The site posed a mixed chemical problem: a helical surface with aliphatic and aromatic side chains to be covered, bordered by acidic and basic groups that would need polar partners or continued access to water. It belonged to an Hpt domain-containing protein from Sphingomonadales, and the binder was a 75-residue minibinder. All complexes were modeled, and every binding outcome was a prediction from those models, not a measurement.

Target sequence: MAQQADIVDWRYFEETRAQLGPGFVKILGYFREDGIKSLEKIEAAMHAHDTVALIIPAHTLKGESRQFGAEPLAEVAERIEVAARSCVEEGRFPDELIPDVVNLKELFHVTLEAFDEAVSPLMKRQRPQGFGNADVHNSSFGRASRG

Starting binder: MTAQEYIGQIRELLARAPGMPSEEVRREFLSLSGKAFEAKSPDDEVFARQAYALFKEYAEVMYQAIIRKRAAQGR

The binder met the target mainly through its second and third helices. Each mutant was made from the best design so far and compared with it.

The first mutation, A59->V in helix 3, was predicted to make binding weaker. The alanine had lain against the target's G63 and Q67. Valine kept those contacts and reached target E64, which binder K56 no longer touched. A branched side chain may have crowded a spot where the helices came close. Alanine was retained.

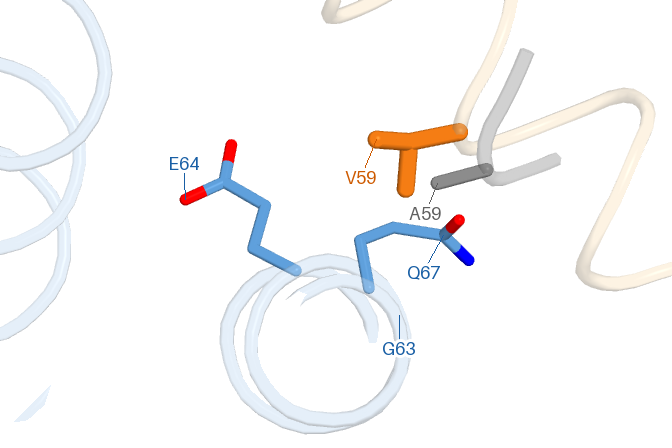
A59->V beside target G63, E64 and Q67, with the old side chain gray, the new one orange and target residues blue. Only one of the repeated predictions is pictured each time, with dashes for its possible hydrogen bonds; the text counts only contacts that most of the models share.

With Y52->I in place, the modeled binder fell far short of the best design so far. From helix 3, the tyrosine had spanned the target's I27, Y30, F31, D34 and E64, hydrogen bonding to E64. Isoleucine reached only I27 and Y30. Hydrophobicity alone was evidently insufficient without the ring's reach and its hydroxyl.

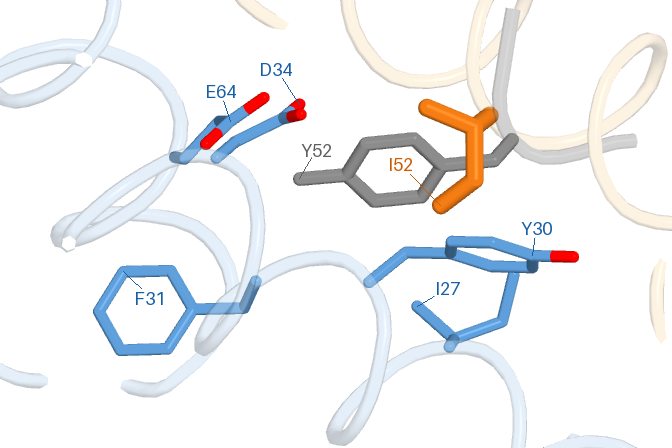
Y52->I with target I27, Y30, F31, D34 and E64.

Next to the best design so far, the L30->M mutant was predicted to bind worse. Both side chains rested on the target's T16, Q19 and L20 from helix 2, so the local contacts did not explain the drop. Farther off, binder R49 lost its salt bridge to target E33, and binder Y52 lost touch with target D34.

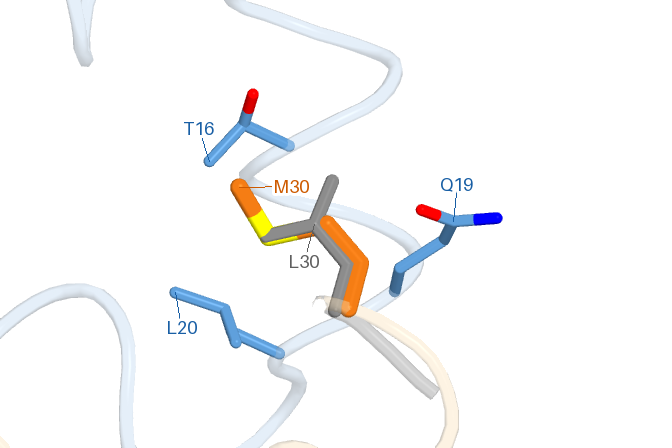
L30->M with target T16, Q19 and L20.

For R70->Q, the computed affinity declined. This helix 3 arginine had formed a salt bridge with target E78, despite lying near the like charge of target R66. Glutamine found no lasting partner, suggesting that the attraction had been worth more than the repulsion cost.

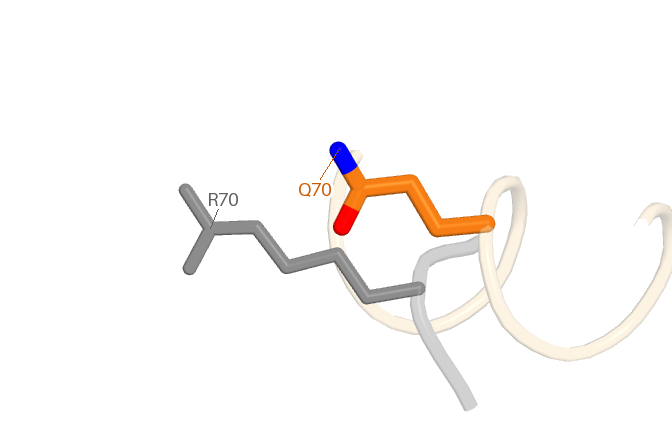
R70->Q, with the old binder laid onto the new pose and no target residue close enough to be drawn.

According to the prediction, R26->V would make binding much weaker. From helix 2, the arginine had lain along target Y12, hydrogen bonded to its backbone and side chain and to target T16, and formed a salt bridge with target E15. Valine only grazed Y12, and the binder shifted position. The long, charged side chain had probably anchored this end of the interface.

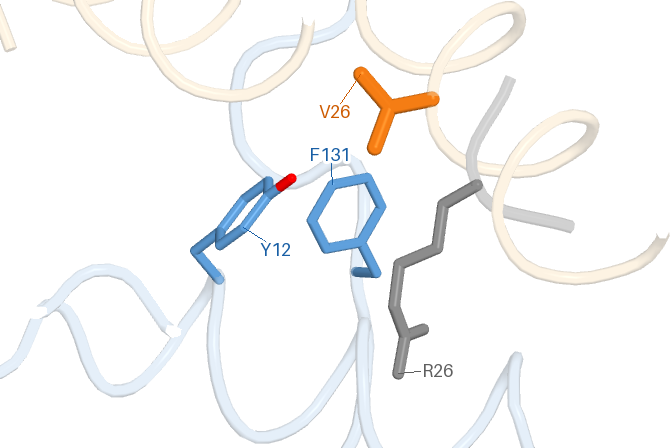
R26->V near target Y12 and F131, with the old binder laid onto the new pose.

With F55->G, the binder appeared in the model to underperform the best design so far by a wide margin. The ring had projected from helix 3 onto the target's L20, I27 and Q67, whereas glycine kept just a faint contact with Q67. Binder R26 also lost its hydrogen bonds to target Y12 and T16. The mutation likely left a hydrophobic gap, and glycine may also have loosened the helix.

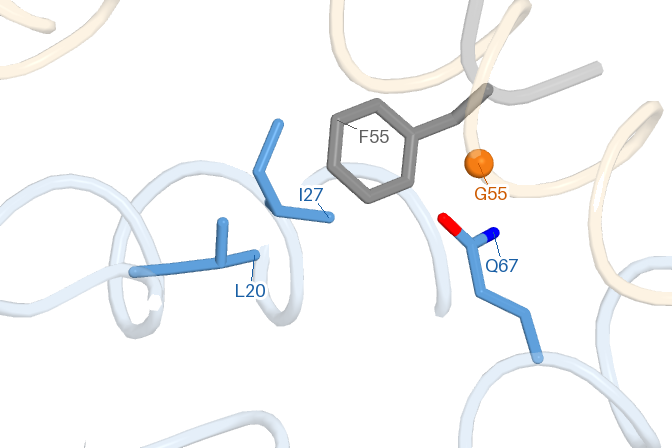
F55->G with target L20, I27 and Q67.

Compared with the best design so far, F37->S was expected to bind far worse. This helix 2 phenylalanine had covered the target's G23 and I27. The serine mutant could not be placed reliably on the target, so its contacts were unknown. A small polar group was plausibly a poor cover for that nonpolar patch.

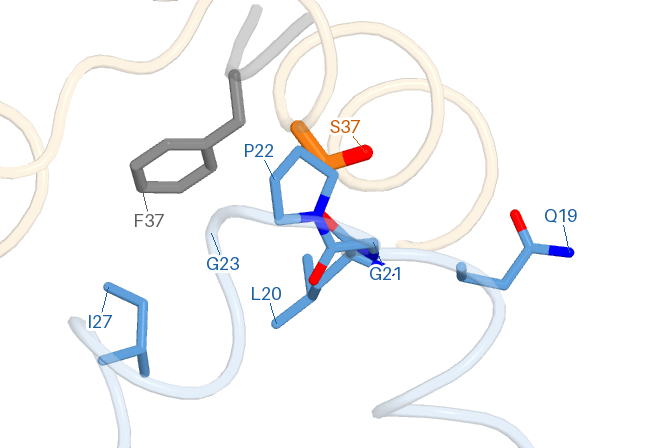
F37->S laid onto the earlier design's pose, with target Q19, L20, G21, P22, G23 and I27.

Predicted affinity fell for E45->G. The helix 3 glutamate had made a salt bridge with target K26 and a hydrogen bond with target Y30. Glycine still bonded to Y30 through its backbone, but had nothing to offer the lysine. The missing charge pair was a likely cause, perhaps compounded by a more flexible backbone.

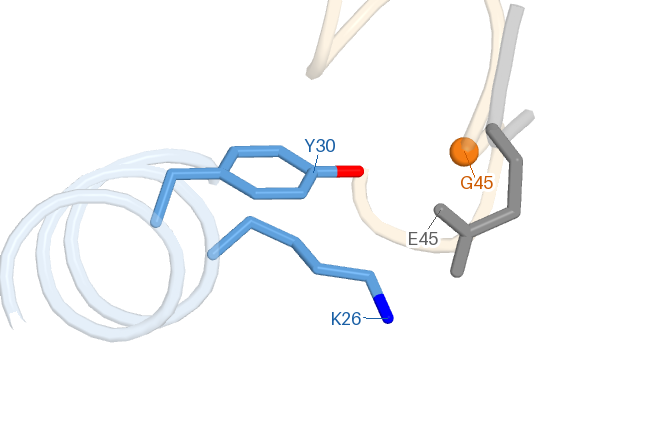
E45->G with target K26 and Y30.

By prediction, F37->M would make little difference to binding. Methionine covered the target's G23 and I27 as phenylalanine had, and binder P42 gained contact with target G23 and K26. Set beside the serine result, this suggested that the position needed nonpolar bulk but not necessarily a ring. With no clear gain, phenylalanine stayed.

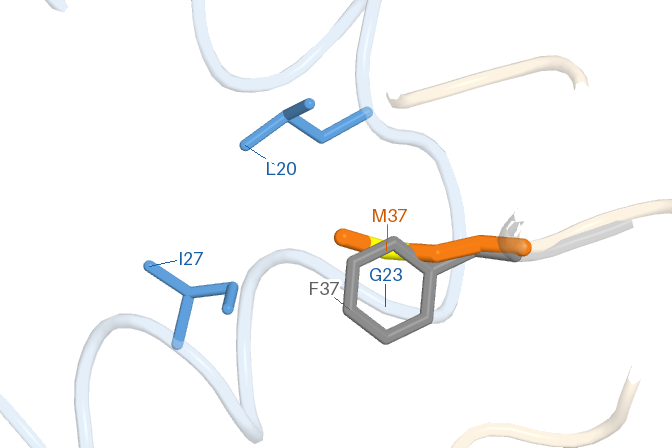
F37->M with target L20, G23 and I27.

Carrying K56->N, the modeled binder trailed the best design so far badly. The helix 3 lysine had formed a salt bridge with target D34 while lying against target E64. Asparagine hydrogen bonded to E64 but left D34, which took a hydrogen bond from binder Y52 instead. Neutral bonds apparently could not replace a positive charge between these acids.

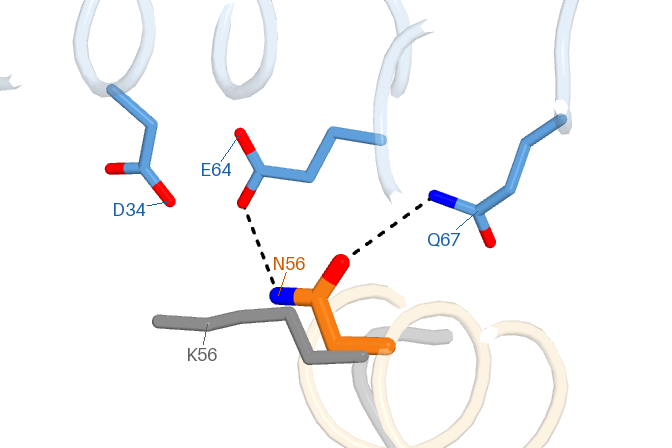
K56->N with target D34, E64 and Q67.

Relative to the best design so far, R49->Y bound worse in the prediction. Tyrosine preserved this helix 3 position's contact with target Y30 but gave up the salt bridge to target E33. Binder E45 and A48 also lost their contacts with Y30, so the new ring may have disturbed its neighbors as well as removing a charge.

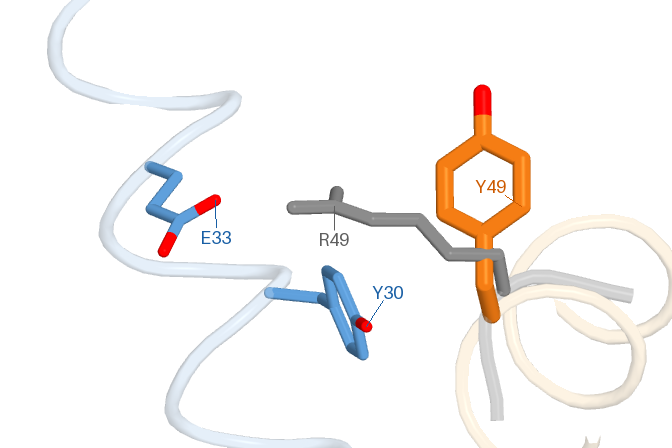
R49->Y with target Y30 and E33.

For P42->V, the computed affinity held about steady. In the loop between helices 2 and 3, valine touched target P22 just as proline had. A modest nonpolar side chain seemed sufficient at this edge, and the starting design remained the best.

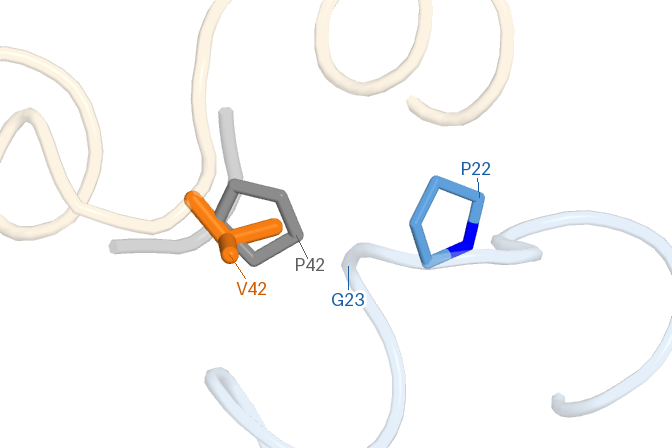
P42->V with target P22 and G23.

The prediction for L30->H was weaker binding. Histidine stayed against the target's T16 and Q19 and added a hydrogen bond to Q19, but no longer reached target L20. Binder R26 also lost its bond to the backbone of target Y12. Since methionine had also fared worse while keeping L20, leucine's particular shape may have mattered along with its hydrophobicity.

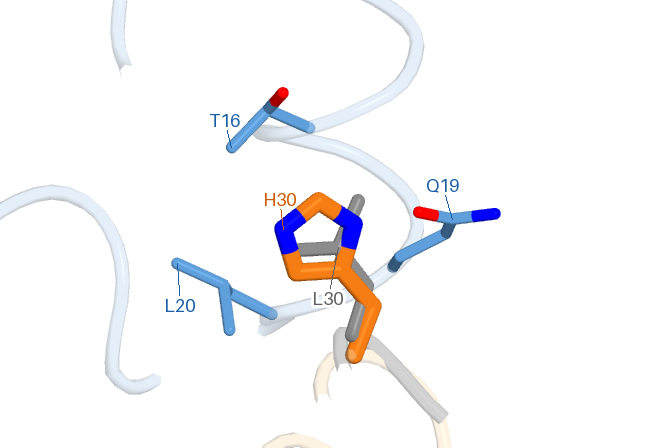
L30->H with target T16, Q19 and L20.

With A48->S in place, the modeled binder appeared to outbind the best design so far. Serine sat in helix 3 against the target's K26 and Y30, like the alanine before it, and binder P42 gained contact with target G23. No new hydrogen bond appeared, and the P42 contact had also arisen in mutants that did not improve, so the contacts left the gain unexplained. A48->S was carried forward.

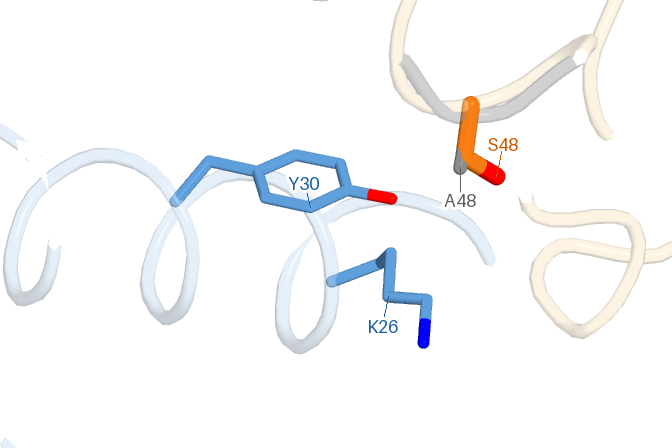
A48->S with target K26 and Y30.

Next to the best design so far, now containing S48, R70->H was predicted to bind worse. Histidine made no persistent contact in place of the salt bridge to target E78, and binder Y63 also came away from E78. Like glutamine, it was shorter than arginine and would be largely uncharged, which again pointed to the value of a long cation here.

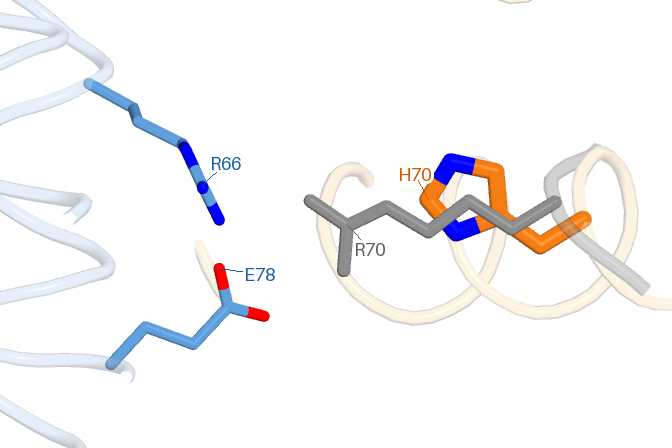
R70->H with target R66 and E78.

For R26->H, the expected affinity dropped. Histidine lay against the target's Y12 and E15 and hydrogen bonded to E15, but lacked arginine's salt bridge and its bonds to target Y12 and T16. Keeping part of the network may explain why the predicted loss was plain here but large with valine.

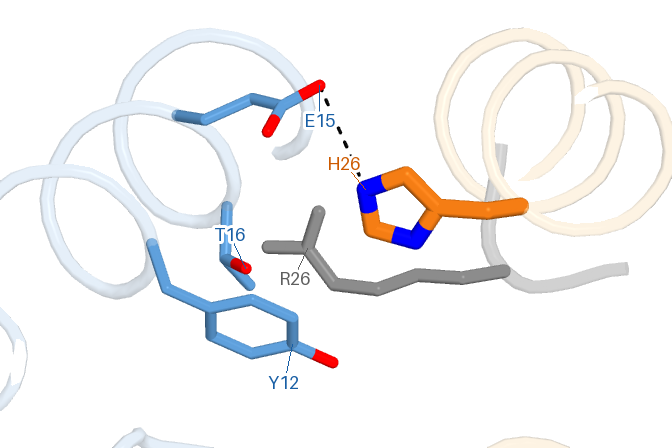
R26->H with target Y12, E15 and T16.

On this prediction, Y63->D would make binding stronger. The helix 3 tyrosine had rested on the target's K62 and E78, hydrogen bonding to E78. Aspartate instead formed salt bridges with the target's K62 and R66, and probably suited this basic patch better, especially with binder R70 also near R66. Elsewhere, binder F55 exchanged target L20 for F68, and binder M62 reached target Q67. Y63->D was carried forward.

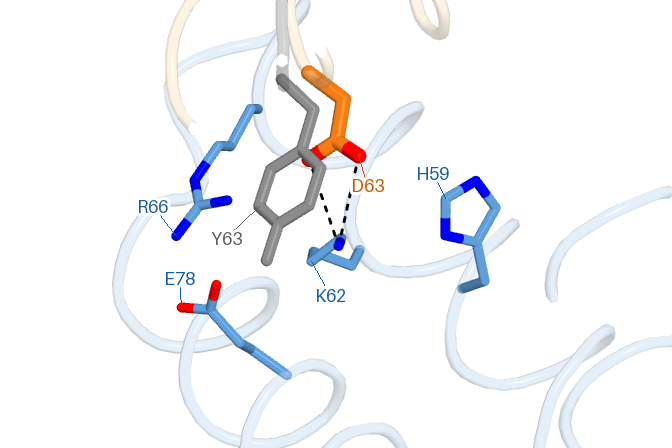
Y63->D with target H59, K62, R66 and E78.

The best design overall combined A48->S and Y63->D. It was predicted to bind far better than the starting design, and its interface was modeled with confidence.

Final binder: MTAQEYIGQIRELLARAPGMPSEEVRREFLSLSGKAFEAKSPDDEVFSRQAYALFKEYAEVMDQAIIRKRAAQGR

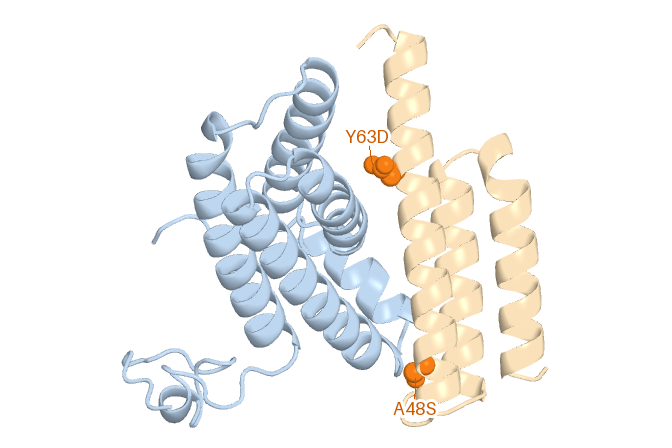
The final complex, with the target pale blue, the binder pale orange and the side chains changed by A48->S and Y63->D as orange spheres.

For this target, the predictions favored a nonpolar center surrounded by matched charges. In the center, they favored tyrosine at binder 52, reaching across target I27, Y30 and F31 to the acids beyond; phenylalanine at binder 55, over target I27 and Q67; and phenylalanine or methionine at binder 37, over target G23 and I27. Leucine was preferred at binder 30, and small residues at binder 48 (serine) and 59 (alanine), while loop position 42 accepted proline or valine.

Around that center, they favored binder R26 for target Y12, E15 and T16, binder K56 for target D34, and binder R70 for target E78, with binder E45 facing target K26 and binder D63 facing target K62 and R66. Arginine was also preferred to tyrosine at binder 49, although its salt bridge was absent from the final model. The changes to avoid, by these predictions, were replacing the central aromatics with small side chains, adding branched bulk at binder 59, and trading salt-bridging residues for neutral ones, even those able to hydrogen bond.